# Mutating a minibinder against Burkholderiaceae major surface protein 3

The starting design was a helical minibinder of 74 residues, modelled with its first helix lying against the helices of major surface protein 3 from Burkholderiaceae.

Target sequence, possibly a single domain: MNTDSRKPSESESREAPAVEQMSDALAHIDRAVEAESIAAGAARGLIYSIIETLGALVGDPDLPEHARSGYQGLLETAREIRARVEDGR

Starting binder: SVRAFARAYLNFLLIMAGFEPTPENYRNAFRFLRRARRDPRLREKYRPRIRAFFEAAGPLSPEARREIEDFLAA

Co-folded model of the target and the binder:
């Protein structure tokens, strides 16, 4: 058995579909901030919490590499949104 | 596990941001709230954040509102 390419576990399979949902949700947050449909303080808190949580996922040494790559991409996107939120105040 | 908890919290955050949830998103968000409620450290860490999100949230289903209110009251 080749352990580095082992089959995704049940929880790892759940993680793979979540990446698309998270990407759509980050875009949604970005639009909600631009439209002022949520308070700026709440928007900052949301994006900070998302970044913190993605960082914890990326930092998990047991996470399969394909899942890690997906979460890293989301983390980069979340940081870009944070920069815009901080610029726009 | 730590990974499952983090994923559940992300689902909760997406609901607070107004992302249109699937049944799986709701289930994972409620799992997060129930796990966080059981652990005093998690309650302390997340209560002020969740209160702020809840106060800023748009319309929520009655079930989601009840789960969040139960967490905040714990």
């Amino acid at each position: 058995m080749n352990t580095d390419s082992r089959k995704p576990s049940e929880s790892e399979s759940r993680e793979a579909p979540a990446v698309e949902q998270m990407s759509d949700a980050l875009a949604h947050i970005d639009r909600a901030v631009e439209a002022e449909s949520i308070a700026a303080g709440a928007a900052r808190g949301l994006i900070y919490s998302i970044i913190e949580t993605l960082g914890a996922l990326v930092g998990d040494p047991d996470l399969p590499e394909h899942a890690r790559s997906g979460y890293q991409g989301l983390l980069e996107t979340a940081r870009e949104i944070r920069a815009r939120v901080e610029d726009g105040r | 596990s730590v990974r499952a908890f983090a994923r559940a919290y992300l689902n909760f955050l997406l609901i607070m941001a107004g992302f249109e949830p699937t049944p799986e998103n709701y289930r994972n968000a409620f799992r997060f709230l129930r796990r966080a409620r059981r652990d005093p450290r998690l309650r302390e860490k997340y209560r002020p954040r969740i209160r702020a999100f809840f106060e800023a949230a748009g319309p929520l289903s009655p079930e989601a509102r009840r789960e969040i209110e139960d967490f905040l009251a714990a």

Binder Leu10, Leu13 and Leu14 covered a largely hydrophobic target surface that included Met22, Ala25, Leu46 and Ile50. Around this patch, binder Arg3, Arg7 and Arg49 formed salt bridges, while binder Tyr9 and Asn25 hydrogen-bonded to target Ser49 and Gln21, respectively.

All structures and outcomes here were computed, with no affinity measurements behind them. Each variant was made from and compared with the incumbent, the best design so far. Mutations always refer to the binder.

## R3V+A6G+T22F+R49M

Binder Arg3 paired with target Glu15 and Asp60, and Arg49 with target Glu52. Ala6 rested on target Leu57, while Thr22 grazed target Gln21. The variant ranked lower and had no reliable pose. Losing the salt bridges may have contributed, as may placing a flexible glycine in a helix.

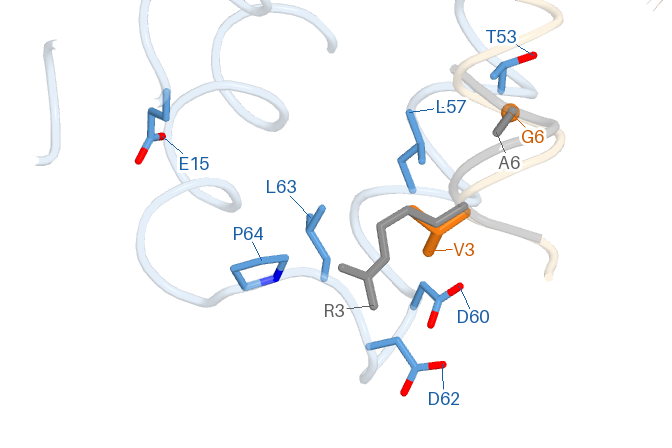
R3V and A6G near target Glu15, Leu57 and Asp60, with old side chains gray, new ones orange and target residues blue. Dashes in these pictures mark polar contacts in a single prediction; some don't hold up in repeat predictions, and the text doesn't count them.

## A6R+R7L+L14A+F19Y

In helix 1, Ala6 touched target Leu57, Arg7 paired with target Glu15 close to target Arg14, and Leu14 met target Met22 and Ala25. Loop residue Phe19 covered target Asp24 and Ala25. The calculation strongly favored this variant, which became the incumbent.

Arg6 lay across target Thr53, Ala56 and Leu57, and Leu7 reached target Leu57 and Tyr71. Tyr19 added a hydrogen bond to target Asp24, whereas Ala14 kept little contact. Broader packing and relief of charge repulsion could explain the gain, although no mutation was isolated.

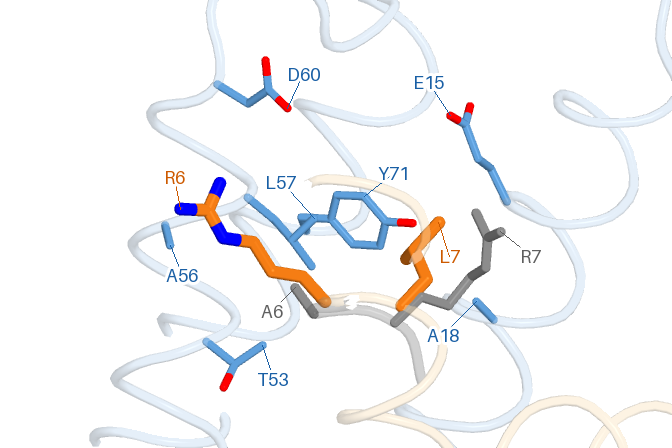
R7L and A6R beside target Glu15, Thr53, Ala56, Leu57 and Tyr71.

## N25Q

Asn25, in helix 2, touched and hydrogen-bonded to target Gln21. Glutamine was predicted to strengthen binding and was carried forward. It made the same contacts, so these did not explain the gain, though its extra methylene may have eased the geometry.

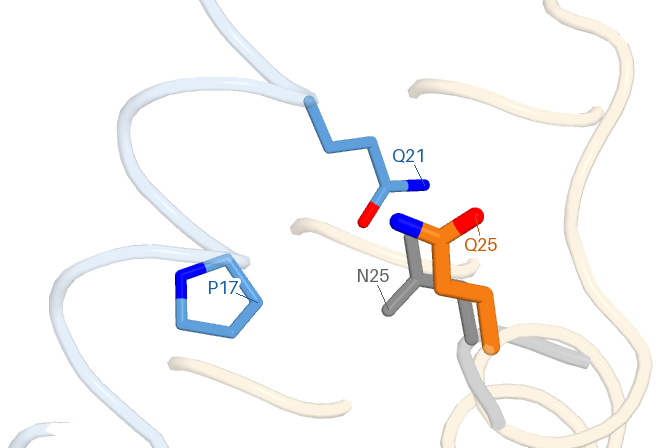
N25Q with target Pro17 and Gln21.

## R6A+L7A+M16V+Y19K

Arg6 and Leu7 shared target Leu57, Met16 grazed target Leu46, and Tyr19 covered target Gln21, Asp24 and Ala25. Their replacement was computed to be highly unfavorable. The binder shifted, bringing both alanines onto target Met22. Lys19 formed a salt bridge with target Asp24, which apparently could not offset the packing lost elsewhere.

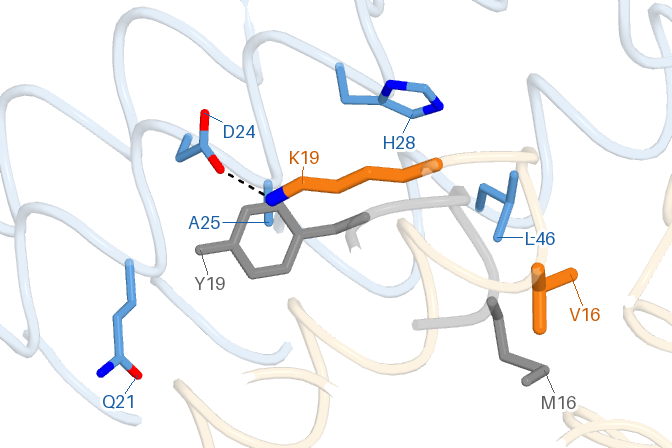
Y19K and M16V with target Asp24, His28 and Leu46.

## R3K+L10F+M16L+R31K

Arg3 engaged target Glu15, Asp62 and Leu63, and Leu10 sat among target Met22, Thr53, Leu54 and Leu57. Met16 was marginal to the interface, and Arg31 made no lasting contact. This variant ranked far lower. Lys3 lost the salt bridge and a hydrogen bond to the target backbone, and Phe10 settled on target Met22 and Ile50. Lysine may have been a poor substitute for the longer arginine, or the ring may have fitted the central patch badly.

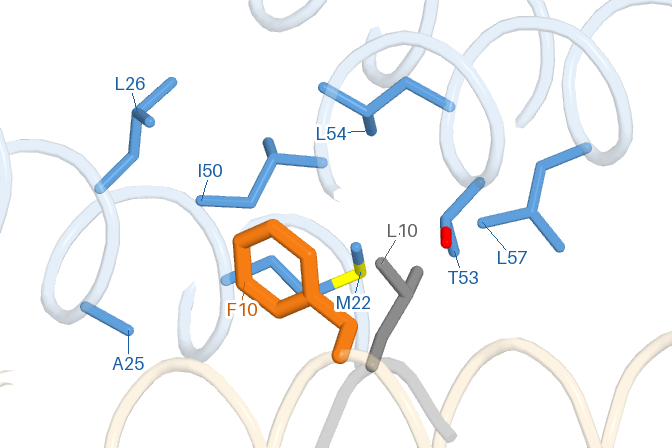
L10F among target Met22, Ile50, Thr53, Leu54 and Leu57.

## R6A+Y9L+N11K+A14S

Along helix 1, Arg6 and Tyr9 touched target Thr53, while Asn11 and Ala14 touched target Gln21, the asparagine also forming a hydrogen bond. The calculation strongly disfavored the set and could not place the binder with confidence. Trimming two large interface side chains was one possible cause.

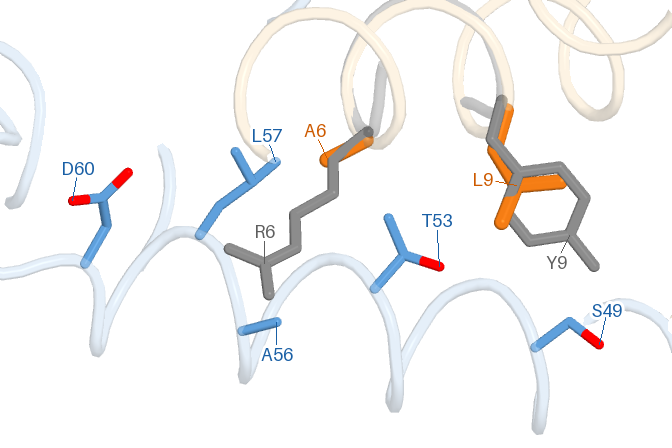
R6A and Y9L, overlaid on the earlier pose, near target Ser49, Thr53 and Leu57.

## A8N+A17S+P21A+F53L

Ala8 and Pro21 lacked persistent target contacts. Ala17 touched target Ile29 and made a backbone hydrogen bond to target His28, and Phe53 in helix 3 lay on target Gly45 and Leu46. The variant ranked higher, and all four mutations were retained.

Ser17 preserved alanine's contacts, Leu53 stayed on target Leu46, and Asn8 grazed target Arg14. Binder Tyr9 regained its hydrogen bond to target Ser49, and binder Leu13 returned to target Leu46, suggesting that helix 1 was better seated.

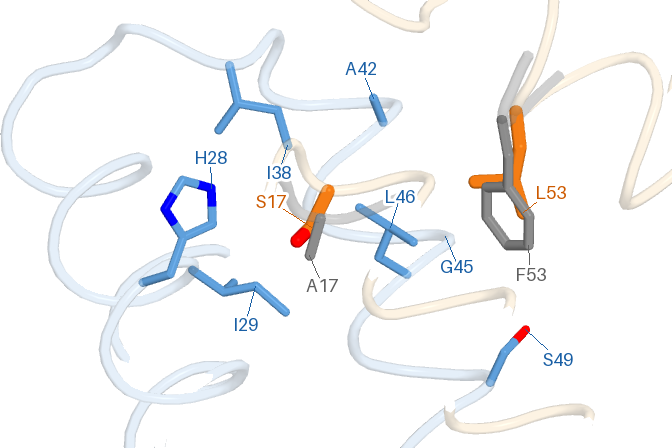
A17S and F53L with target His28, Ile29, Gly45 and Leu46.

## L7G

Leu7 leaned on target Leu57 and Tyr71. Removing its side chain left the ranking essentially unchanged, and the incumbent stayed. Gly7 had no stable contact, while binder Leu10 picked up target Leu54. The leucine's packing therefore seemed dispensable, and any earlier benefit of R7L may have come from removing arginine.

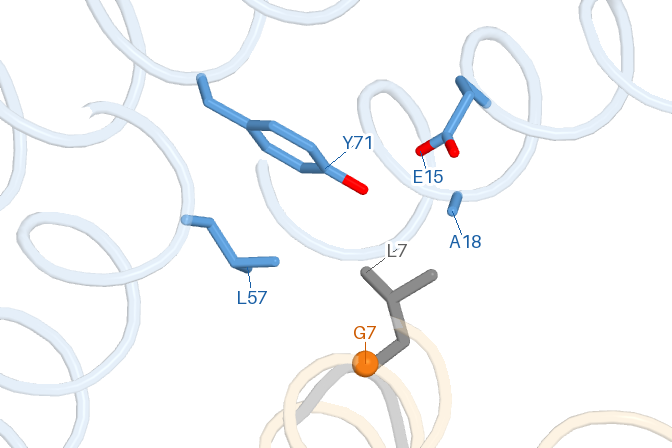
L7G near target Leu57 and Tyr71.

## N11D+M16V+S17F+Q25A

Asn11 and Met16 made only glancing contacts, Ser17 met target His28 and Ile29, and Gln25 touched target Gln21. Together, the mutations were predicted to weaken binding greatly. Phe17 spread over target Ala25, His28 and Ile29, but the pose moved and binder Arg3 lost its salt bridge. A bulky ring at a formerly small position may have displaced the helix.

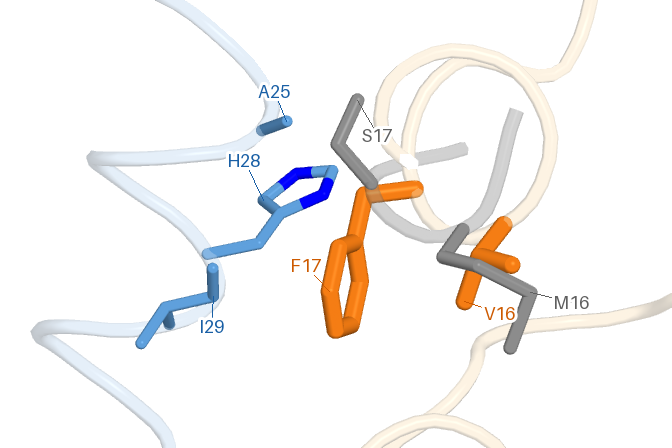
S17F and M16V, with the old binder overlaid on the new pose, beside target Ala25, His28 and Ile29.

## R6P+L7Y+L10R+S17Y

Arg6 and Leu7 flanked target Leu57, Leu10 contacted target Met22, Ile50 and Thr53, and Ser17 adjoined target Ile29. The variant fell far below the incumbent in rank, with no dependable pose. Proline tends to disrupt helices and burying a charge is costly, making R6P and L10R plausible causes.

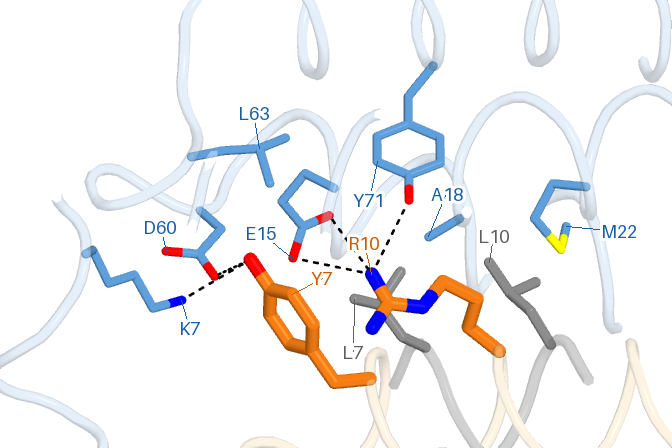
L10R and L7Y with target Glu15, Met22 and Tyr71.

## R6A+L10M+Y19R+E67A

Arg6 and Leu10 shared target Thr53, and Tyr19 covered target Asp24, Ala25 and His28. Glu67, in helix 4, had no regular target partner. This combination was heavily disfavored by the calculation. In a shifted pose, Ala6 met target Met22, Met10 reached target Leu26 and Leu54, and Arg19 kept only target His28. Every variant containing R6A had now moved or lacked a clear pose, although always alongside other mutations.

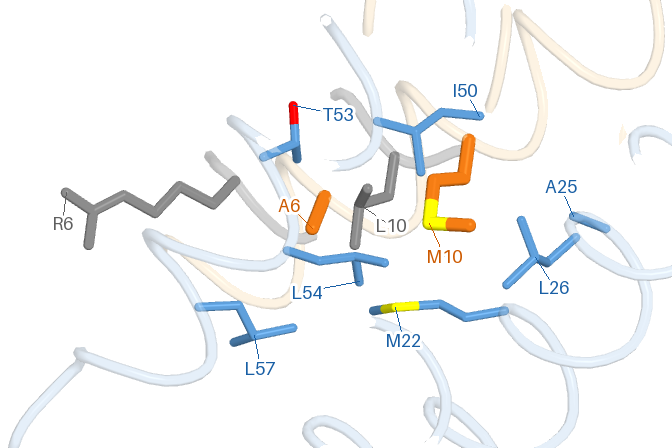
L10M and R6A among target Met22, Leu26, Leu54 and Leu57.

## L13M+A14T+Q25N+R49E

Leu13 nestled against target Leu46, Ser49 and Ile50, and Ala14 grazed target Ala25. Gln25 touched target Gln21, and Arg49 paired with target Glu52. Predicted binding weakened sharply. Met13 kept leucine's partners, Thr14 made faint contacts, and Asn25 hydrogen-bonded to target Gln21. Binder Glu49 traded the salt bridge for a hydrogen bond to target Ser49. Reversing the charge near target Glu52 may have accounted for part of the loss.

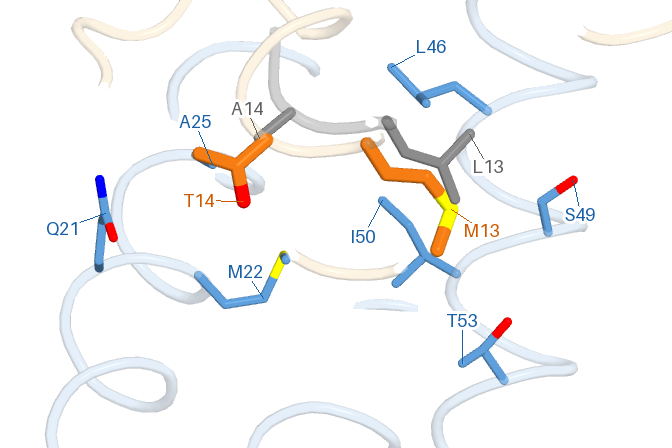
L13M and A14T with target Met22, Ala25, Leu46 and Ile50.

## R3L+R6Y+L13H+L53E

Arg3 formed a salt bridge with target Glu15, Arg6 lay on target Leu57, and Leu13 and Leu53 both covered target Leu46. The variant was computed to be very unfavorable, and its placement was uncertain. Polar groups probably suited the hydrophobic patch poorly, and leucine could not replace the salt bridge.

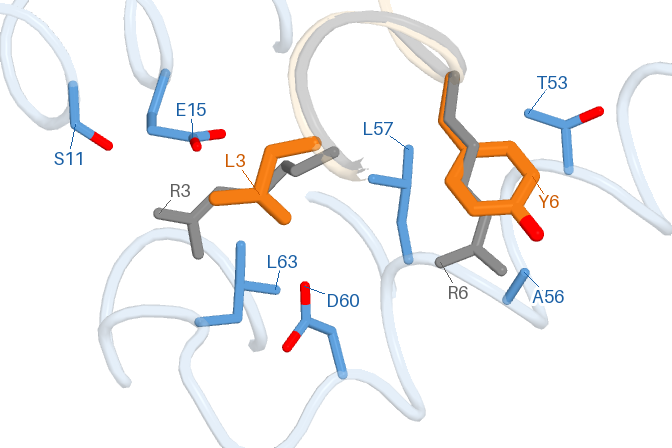
R3L and R6Y, superposed on the earlier pose, near target Glu15, Thr53, Leu57 and Leu63.

## Y19W

Tyr19 rested on target Asp24, Ala25 and His28, with a backbone hydrogen bond to the histidine. Tryptophan ranked about level with it and was not adopted. Trp19 kept these contacts, touched target Gln21 and hydrogen-bonded to target Asp24. The site apparently accepted either ring, and the extra contacts brought no clear predicted gain.

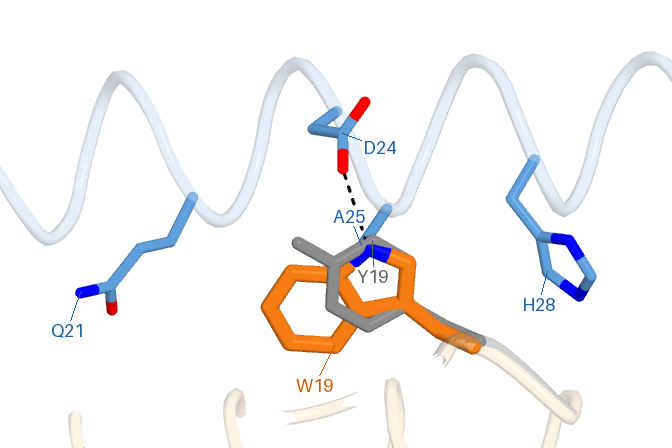
Y19W against target Gln21, Asp24, Ala25 and His28.

## Y19P

The same loop tyrosine, spanning target Asp24, Ala25 and His28, was changed to proline. The calculation disfavored this mutation. Pro19 still touched target Ala25 and His28, but lost target Asp24 and the backbone hydrogen bond. Proline's small reach, constrained backbone and missing amide hydrogen could each have contributed.

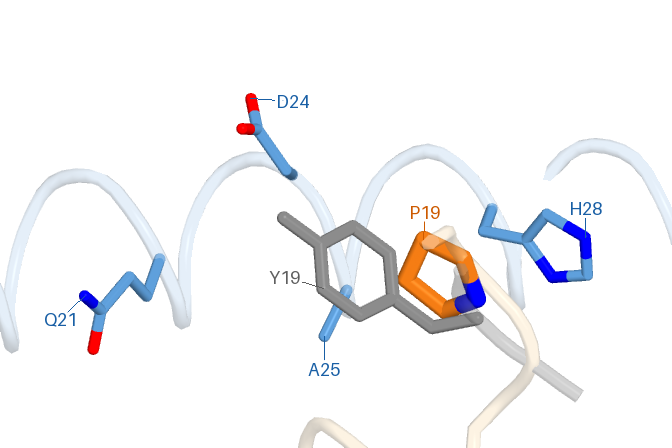
Y19P beside target Asp24, Ala25 and His28.

## R3A+N11L+L13K+Q25V

Arg3 paired with target Glu15, Leu13 sat on target Leu46 and Ile50, and Asn11 and Gln25 bordered target Gln21. A much lower rank followed, and no trustworthy pose emerged. Likely liabilities were the missing salt bridge and a lysine facing nonpolar side chains.

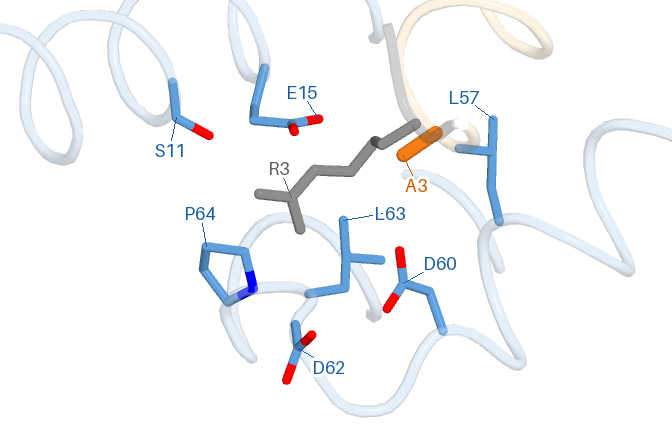
R3A, overlaid on the earlier pose, near target Glu15, Leu57, Asp62 and Leu63.

## L13H+M16K+S17T+Q25N

Leu13 and, marginally, Met16 touched target Leu46. Ser17 met target His28 and Ile29, and Gln25 met target Gln21. These mutations were predicted to weaken binding substantially, leaving the pose unresolved. As in the other variants with a polar residue at binder position 13, disrupted hydrophobic packing was a plausible but unisolated cause.

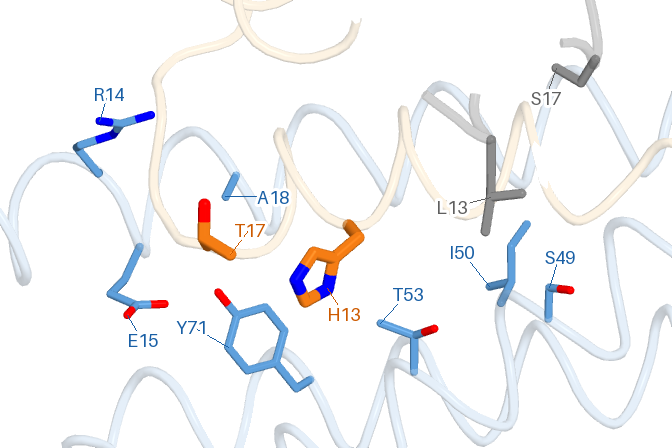
L13H and S17T, superposed on the earlier pose, with target Ser49, Ile50 and Thr53.

## R6N

Arg6 stretched over target Thr53, Ala56 and Leu57. Asparagine was computed to be roughly neutral, so arginine remained. Asn6 still touched target Thr53 and Leu57, suggesting that covering this surface mattered more than positive charge.

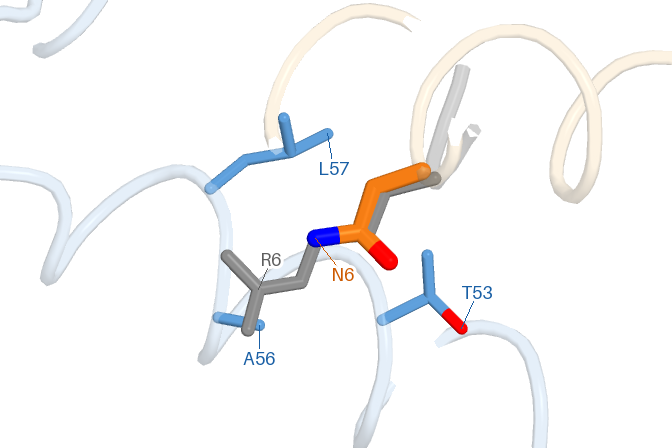
R6N with target Thr53, Ala56 and Leu57.

## The final design and the target's preferences

The best design combined A6R+R7L+L14A+F19Y, N25Q and A8N+A17S+P21A+F53L. It ranked far higher than the start and had a confidently predicted interface.

Final binder: SVRAFRLNYLNFLAIMSGYEATPEQYRNAFRFLRRARRDPRLREKYRPRIRALFEAAGPLSPEARREIEDFLAA

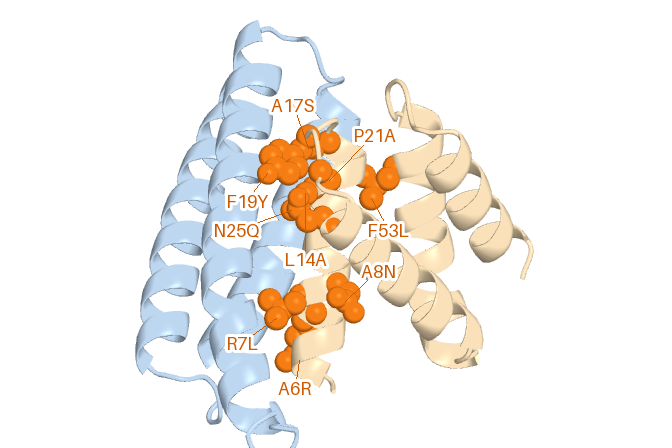
The whole final complex, with the target pale blue, the binder pale orange and side chains that differ from the start as orange spheres.

The predictions favored an aliphatic center, with binder Leu10 and Leu13 covering target Met22, Leu46 and Ile50, and binder Leu53 alongside. At the rim, the preferred designs kept binder Arg3 and Arg49 opposite target Glu15 and Glu52, and binder Tyr9 near target Ser49 and Thr53. These preferences were inferred from combined mutations.

Single mutations gave more direct evidence. The predictions favored glutamine over asparagine at binder position 25, and tyrosine or tryptophan at position 19, where proline ranked lower. Binder position 6 accepted arginine or asparagine, both reaching target Thr53 and Leu57, and position 7 tolerated even glycine.

Within combinations, the predictions disfavored charged or polar residues at binder positions 10, 13 and 53, aromatic bulk in place of the small residue at 17, a return to alanine at 6, and replacement of either salt-bridging arginine.